# Fitting a nanobody to a phage tail protein

The target is a phage tail protein, possibly a single domain of it.

Target sequence: MTPASYVRSILVNKISQLPNLSAEHIHAFFVGNDLTNTDPILVITELPDYSQDYGNSRPVSVKKQVQIEFYYPKDYQEDMSAIEQAVKDLLLANDLYCNSDAGHVLTPDTQNIENTLKFIYTKEEI

Starting nanobody, numbered sequentially from its first residue: QVKLEESGGGLVQAGGSLRLSCAASGRTSSIRYMGWFRQTPGKERELVAAINLRIGSTHYADSVKGRFTISRDNAKSTVYLQMNSLKPEDTAVYYCAAASPSEYKTYWGPGTQVTVSS

Predicted complex (target, then binder):
Amino acid sequence: MTPASYVRSILVNKISQLPNLSAEHIHAFFVGNDLTNTDPILVITELPDYSQDYGNSRPVSVKKQVQIEFYYPKDYQEDMSAIEQAVKDLLLANDLYCNSDAGHVLTPDTQNIENTLKFIYTKEEI
Amino acid sequence: QVKLEESGGGLVQAGGSLRLSCAASGRTSSIRYMGWFRQTPGKERELVAAINLRIGSTHYADSVKGRFTISRDNAKSTVYLQMNSLKPEDTAVYYCAAASPSEYKTYWGPGTQVTVSS
Repeated sequence: MTPASYVRSILVNKISQLPNLSAEHIHAFFVGNDLTNTDPILVITELPDYSQDYGNSRPVSVKKQVQIEFYYPKDYQEDMSAIEQAVKDLLLANDLYCNSDAGHVLTPDTQNIENTLKFIYTKEEI
Repeated sequence: QVKLEESGGGLVQAGGSLRLSCAASGRTSSIRYMGWFRQTPGKERELVAAINLRIGSTHYADSVKGRFTISRDNAKSTVYLQMNSLKPEDTAVYYCAAASPSEYKTYWGPGTQVTVSS
């Protein structure tokens, strides 16, 4: 399972713990026909491996890195930080930790708020 | 608001190569993802390859890994699909897609036929 699909599966499996999020609005790699304008859209993509750990000159573990882009509807009124913290807490419970939080940015073209979180986890190679 | 223009489809023998191009024009500033989907009659459209335009991250369906490469030309909002070692099972209509989550919209090209003869 790819890192992005793995992270999506964690979120979807526990979707009831995530305020204001729905499984159909959480995507890996690409957003197809998601026409919601009332709920946040999350897109999970992969970043280059963060590091590799070696034993006896052989890789034994790899730190995988993923990015989650949050796209909020125009004029969104719910607590975005609470949504993002729930995601951080759920992923932390699965040994993925947030190492970057870009902060909320208003996009001038569409007047939507976006944020990007980055997560790292260790994958054993054996 | 966004127009997708595809090119490069056609007929090729198994083992051959094709290069698809998709140019996006219009109001492209909110496009964050571009990719290629394919569809055979009676089946759902499937993702073949995708690129995150902000960070350059790529993804491929397992059936095409190592044979297909998605790439981009940032100056023209154009993406390419280099298809090598083609197999008869790659025969499908290939669609370019460009997604703007901020607009709640995915734009689709008209599709181009790729036919791989055995």

All structures and outcomes here are computed: each effect comes from how a structure prediction model scores the interface, and none has been tested by experiment.

## The CDR3 loop across the target's strands

The first mutant carries two swaps in CDR3, A99F + Y104F. In the starting design, Ala99 is a small contact against the target's Phe30 and Val31. Tyr104 lies across Thr36, Asn37, Ile41 and Pro73 of the target.

The pair is predicted to improve binding, and this mutant becomes the parent. Phe99 still meets Phe30 and Val31 and now extends to Ile41 and Tyr71. Phe104 keeps Thr36, Ile41 and Pro73 and adds Tyr71 and Tyr72. The likely reason is extra aromatic surface against a largely nonpolar patch, though the two swaps can't be told apart here.

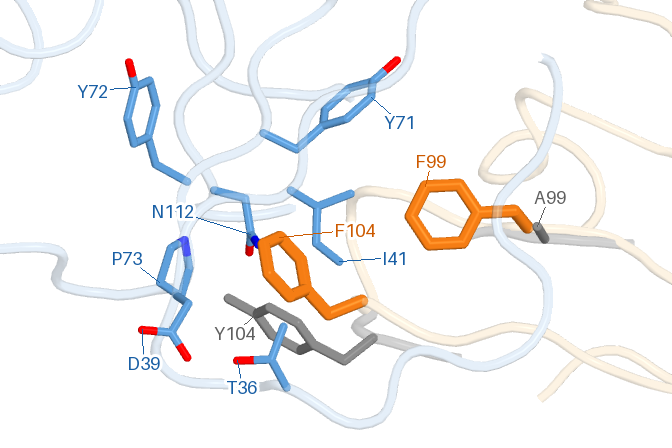
A99F + Y104F, with the old side chains in gray, the new ones in orange and target residues including Ile41, Tyr71, Tyr72 and Pro73 in blue. Throughout, dashed lines are the polar contacts of just the one model drawn; only those that persist from model to model count as bonds in the text.

Next come S29V in CDR1 and S102R in CDR3. In the parent, Ser29 only grazes the target's Asp109, while Ser102 makes light contact with Thr107, Thr110 and Asn112.

The modelled interface deteriorates, so the parent stays. Val29 loses its touch on the target. Arg102 lies against Thr107 and Thr110, and its backbone hydrogen-bonds to Thr110. Since Arg102 gains contacts, they don't explain the decline, and neither swap can be singled out.

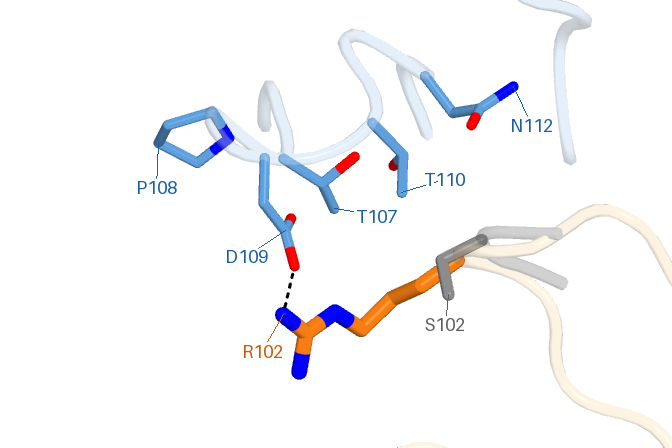
S102R beside the target's Thr107, Asp109, Thr110 and Asn112.

The same serine changes again in S102D, this time alone. The parent's Ser102 still has only those light contacts, and the swap places a negative charge near the target's own Asp109.

The predicted effect is positive, and S102D joins the parent. The Asp102 side chain hydrogen-bonds to Thr107 and Thr110, and also to the backbone of Asp109 and Thr110. Its own backbone bonds to Thr110 as well. These polar contacts probably outweigh the repulsion between the two aspartates.

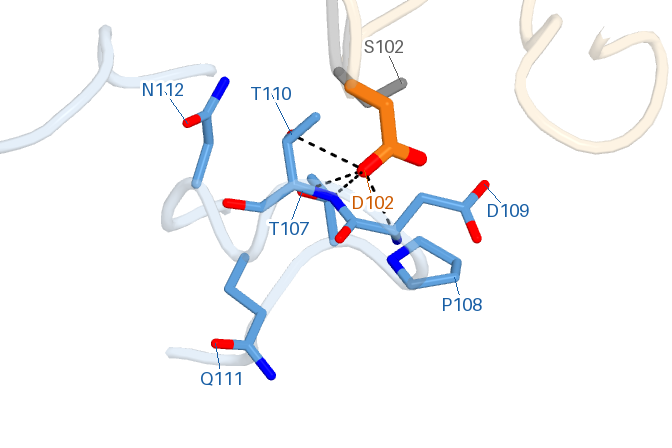
S102D beside the target's Thr107, Asp109, Thr110 and Asn112.

## CDR2 by Glu46, and the arginine of CDR1

The next mutant combines S57V in CDR2 with T106V in CDR3. In the parent, the Ser57 side chain hydrogen-bonds to the backbone of the target's Glu46. Thr106 does the same to the backbone of Val31 and also rests against Phe30.

Predicted binding hardly moves, and the parent is kept. Val57 lightly touches Glu46 and Leu47, while Val106 sits against Val31 and Gly32. Both side-chain hydrogen bonds are gone, so together they seem to add little to the prediction, unless one swap hides the effect of the other.

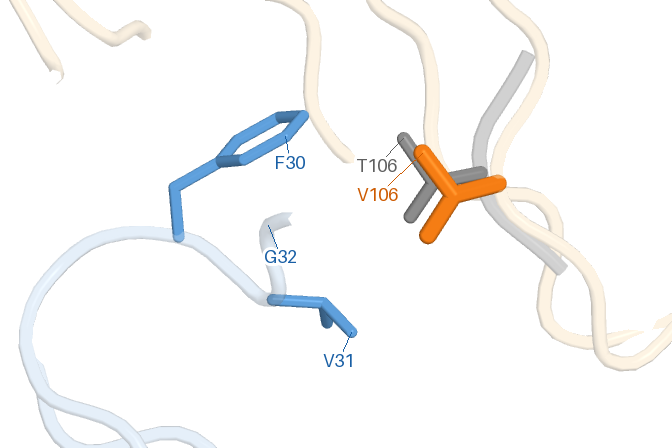
T106V beside the target's Phe30, Val31 and Gly32.

S57V is then tried by itself, with Thr106 left in place. Once more, the hydrogen bond from Ser57 to the Glu46 backbone is at stake.

The computed result is again level with the parent, which remains. Val57 has the same light contact with Glu46 and Leu47. The hydrogen bond from Ser57 therefore looks dispensable, perhaps because valine's nonpolar surface makes up for it.

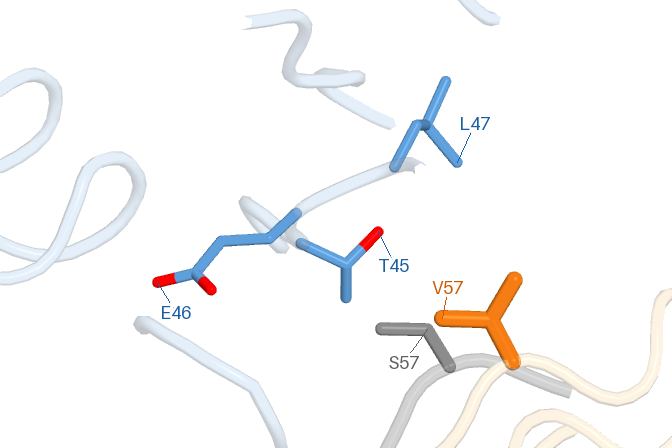
S57V beside the target's Thr45, Glu46 and Leu47.

R32W changes CDR1. The parent's Arg32 forms salt bridges with the target's Glu69 and Glu114, and it both hydrogen-bonds to Tyr71 and lies against it.

This swap is predicted to impair binding, and the parent stands. Trp32 lies against Tyr71 and Glu114, but it has no charge to offer the two glutamates. Losing both salt bridges is the probable cause, and the large aromatic ring doesn't appear to compensate.

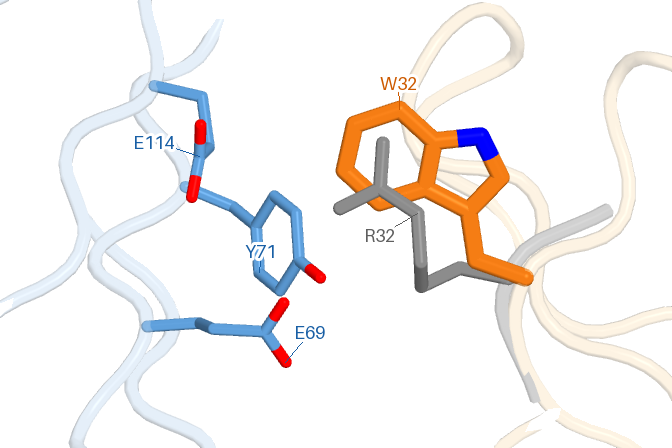
R32W beside the target's Glu69, Tyr71 and Glu114.

Position 57 returns with S57L, which puts a larger nonpolar side chain where Ser57 bonds to the Glu46 backbone.

This time the swap is expected to hurt binding, and the parent is unchanged. Leu57 rests against the target's Leu47 and Pro48. The contacts don't account for the drop: Val57 gives up the same hydrogen bond at no predicted cost, and Leu57 even gains nonpolar contact.

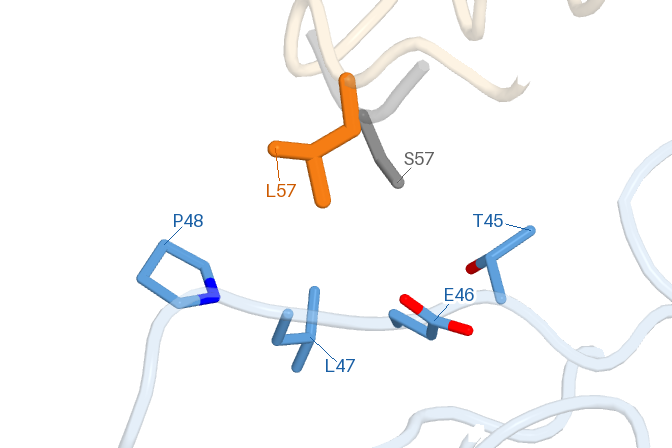
S57L beside the target's Glu46, Leu47 and Pro48.

## Pro101 and Asp102, neighbours in CDR3

P101L replaces a CDR3 proline. In the parent, Pro101 sits against the target's Tyr71, and its backbone hydrogen-bonds to Asn112.

The modelled interface deteriorates sharply, and the parent is retained. Leu101 still covers Tyr71, but the backbone bond to Asn112 is gone, and so is the bond from neighbouring Asp102 to Thr107. Leucine matches proline's nonpolar contact, so the lost polar contacts are the likelier cause.

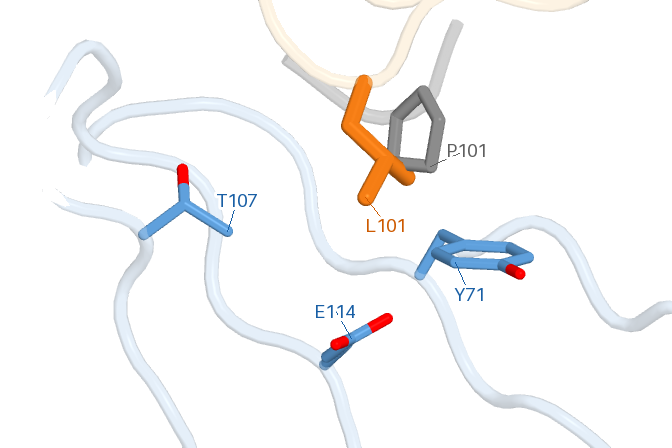
P101L beside the target's Tyr71, Thr107 and Glu114.

D102N keeps nearly the same size and shape but removes the negative charge. The parent's Asp102 bonds through its side chain to Thr107, Thr110 and the backbone of Asp109 and Thr110, despite the nearby charge of Asp109.

The prediction is for weaker binding, and the parent holds. Asn102 rests against Thr107 and Thr110 and keeps its backbone bond to Thr110, but its side-chain hydrogen bonds vanish. So relieving the repulsion with Asp109 seems worth less than the bonds aspartate makes.

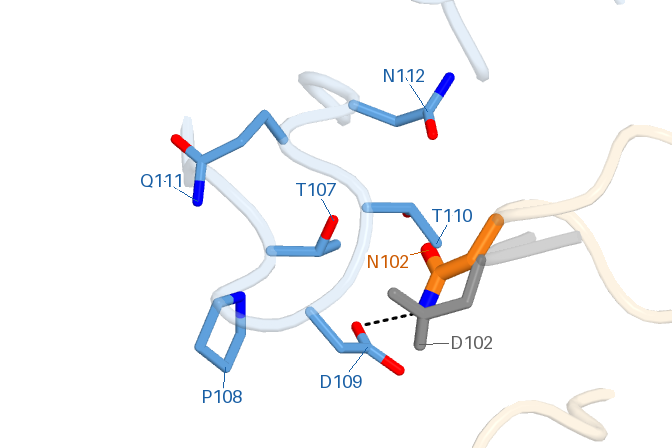
D102N beside the target's Thr107, Asp109, Thr110 and Asn112.

## Around the rim: CDR2, CDR1 and the end of CDR3

S57T adds one methyl group to Ser57 and keeps its hydroxyl. The parent's side chain is bonded to the Glu46 backbone of the target.

Binding is predicted to stay about the same, and the parent with it. Thr57 only skims Glu46, without the hydrogen bond. As with valine, losing that bond carries no clear penalty.

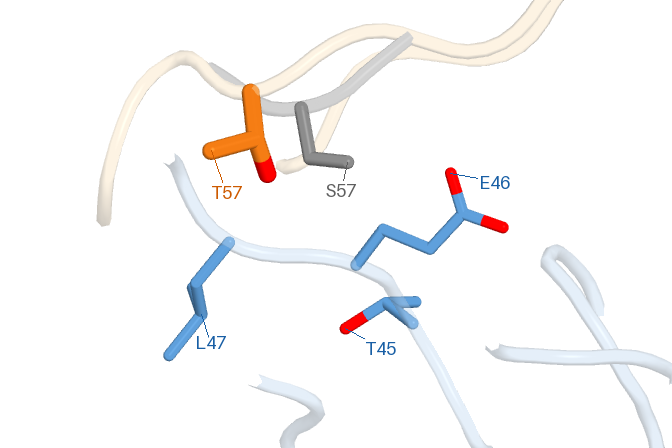
S57T beside the target's Thr45, Glu46 and Leu47.

R54G strips a whole side chain from CDR2. In the parent, Arg54 forms a salt bridge with the target's Glu114.

The computed effect is close to nil, and the parent carries on. Gly54 makes no lasting contact with the target. One possible reason is that Arg32 also pairs with Glu114, leaving that charge answered.

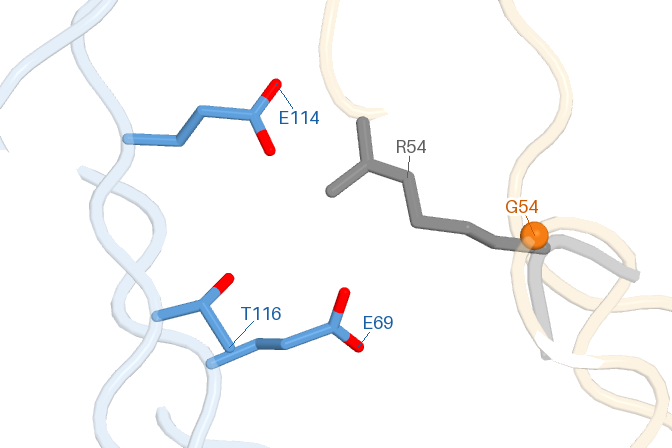
R54G beside the target's Glu69, Glu114 and Thr116.

Two positions change together in S57Y + F104Y. Ser57 has its bond to the Glu46 backbone, while Phe104 covers the target's Thr36, Asn37, Ile41, Tyr71, Tyr72 and Pro73. The second swap restores the tyrosine of the starting design.

The mutant is predicted to match the parent, which is not replaced. Tyr57 rests against Leu47 and Pro48. Tyr104 keeps most of the aromatic contact, and its side chain hydrogen-bonds to the backbone of Asp39, Ile41 and Tyr71. A hydroxyl at position 104 may matter little, but the change at 57 could be masking an effect.

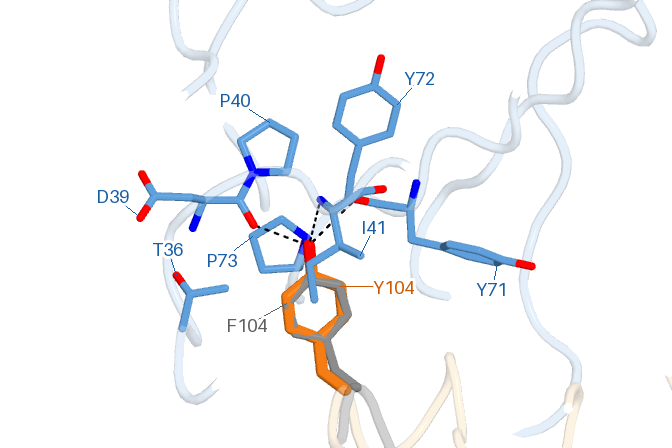
F104Y beside the target's Thr36, Asp39, Ile41, Tyr71, Tyr72 and Pro73.

P101E puts an acidic side chain in place of Pro101, which touches Tyr71 and bonds through its backbone to Asn112.

The predicted effect is negative, and the parent stays in place. Glu101 reaches Tyr71 and Thr107 but comes close to the target's Glu114, and the backbone bond to Asn112 is lost. Repulsion between like charges probably contributes.

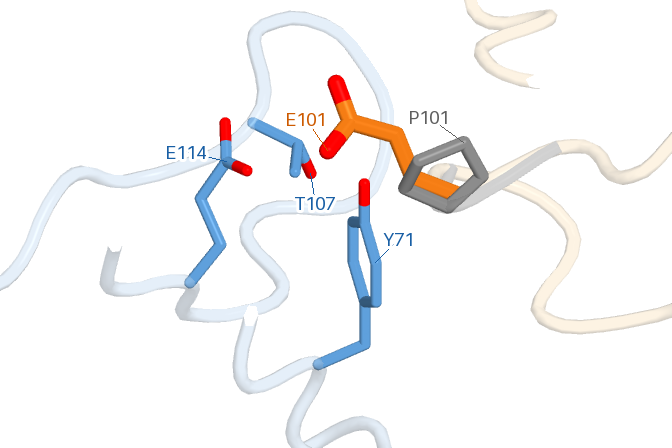
P101E beside the target's Tyr71, Thr107 and Glu114.

R27H moves to the start of CDR1, where the parent's Arg27 forms a salt bridge with the target's Asp109.

Little changes in the prediction, and the parent is kept. His27 makes no lasting contact with the target. The salt bridge to Asp109 thus appears to contribute little, and the contacts don't show why.

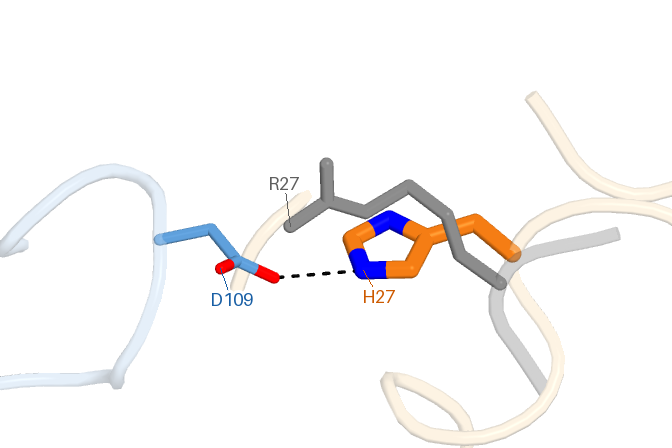
R27H beside the target's Asp109.

## Position 35 of CDR1, and CDR3 once more

G35I + D102N pairs a new position with a familiar one. The parent's Gly35 just brushes the target's Phe30, and Asp102 holds its network of bonds around Thr107, Asp109 and Thr110.

Together the swaps are expected to hurt binding badly, and the parent remains. Ile35 presses against Phe30, while Asn102 touches Thr107 and Thr110 without the side-chain hydrogen bonds. D102N alone already has a negative predicted effect, but a smaller one, so Ile35 may add to the harm. It has not been tested alone.

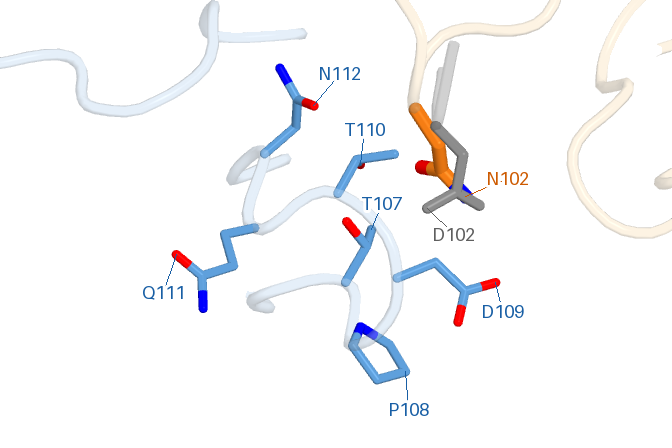
D102N, as it appears in the double mutant, beside the target's Thr107, Asp109, Thr110 and Asn112.

P101M + D102S alters both CDR3 neighbours. Pro101 contributes its contact with Tyr71 and its backbone bond to Asn112, and Asp102 its several side-chain bonds.

The modelled interface worsens by a wide margin, leaving the parent as it was. Met101 spreads over Tyr71, Asn112, Ile113 and Glu114, yet Ser102 touches only Thr110. The lost polar contacts plausibly outweigh the added surface, though the two swaps can't be separated.

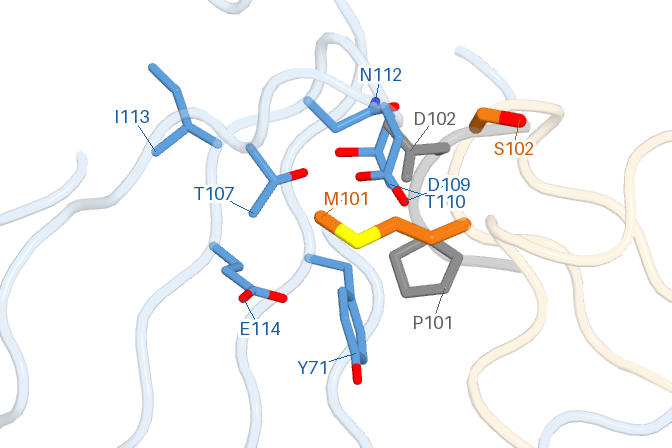
P101M + D102S beside the target's Tyr71, Thr107, Thr110, Asn112 and Glu114.

G35M gives position 35 a long, nonpolar side chain, with Asp102 left intact. Gly35 has only its slight touch on Phe30.

This swap is predicted to improve binding, and it is carried forward. Met35 covers Phe30 and also reaches Val31, while Ala50, Ala97 and Thr106 give up their contacts with Phe30. The gain probably comes from nonpolar surface that glycine lacks.

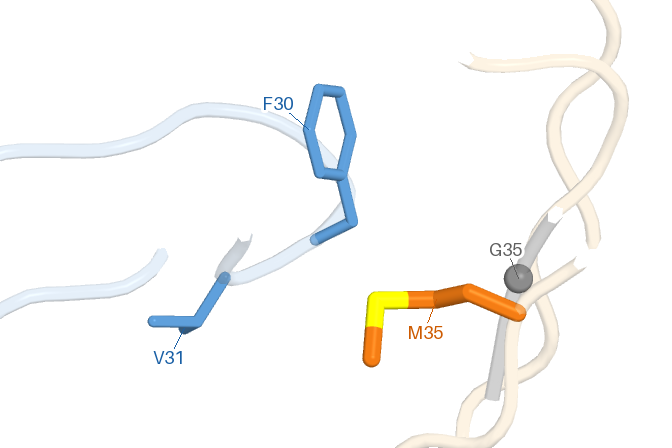
G35M beside the target's Phe30 and Val31.

This last parent is the best design overall. It carries A99F, Y104F, S102D and G35M, and its predicted binding is far better than that of the starting nanobody.

Final sequence: QVKLEESGGGLVQAGGSLRLSCAASGRTSSIRYMMWFRQTPGKERELVAAINLRIGSTHYADSVKGRFTISRDNAKSTVYLQMNSLKPEDTAVYYCAAFSPDEFKTYWGPGTQVTVSS

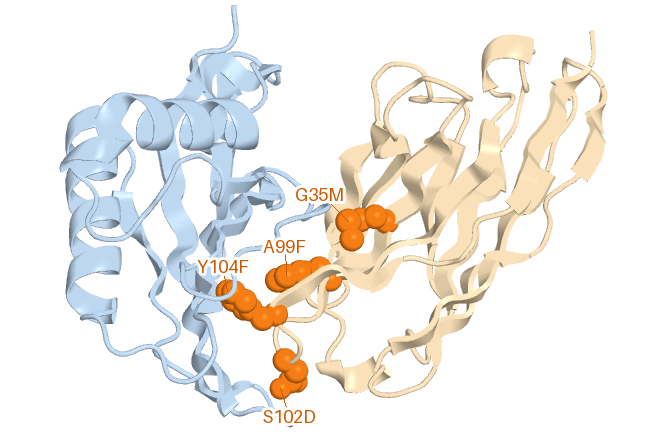
The whole final complex, with the target in pale blue, the nanobody in pale orange and the side chains that differ from the start as orange spheres.

## What this target wants from a binder

The predictions favor nonpolar and aromatic side chains over the target's Phe30, Val31, Ile41 and Tyr71. Phe99 and Phe104 serve there, although their gain is known only as a pair, and tyrosine at 104 may do as well. Methionine suits position 35. Isoleucine there is doubtful, having been tried only alongside D102N.

Charge matters where the target supplies a partner. Arg32 is worth keeping opposite Glu69 and Glu114. Position 102 favors aspartate, whose side chain bonds around Thr107 and Thr110 despite nearby Asp109. Asparagine is predicted to be worse, while arginine and serine appear only in weaker double mutants.

Pro101 is best left alone: leucine and glutamate are both predicted to harm binding, as is methionine in its double mutant. An acidic residue there also faces Glu114.

Other positions look more forgiving. Ser57 accepts valine or threonine, but leucine is best avoided. Arg27 and Arg54 can each be replaced at little predicted cost, which makes a useful lesson: a visible salt bridge is not always one the predicted interface depends on.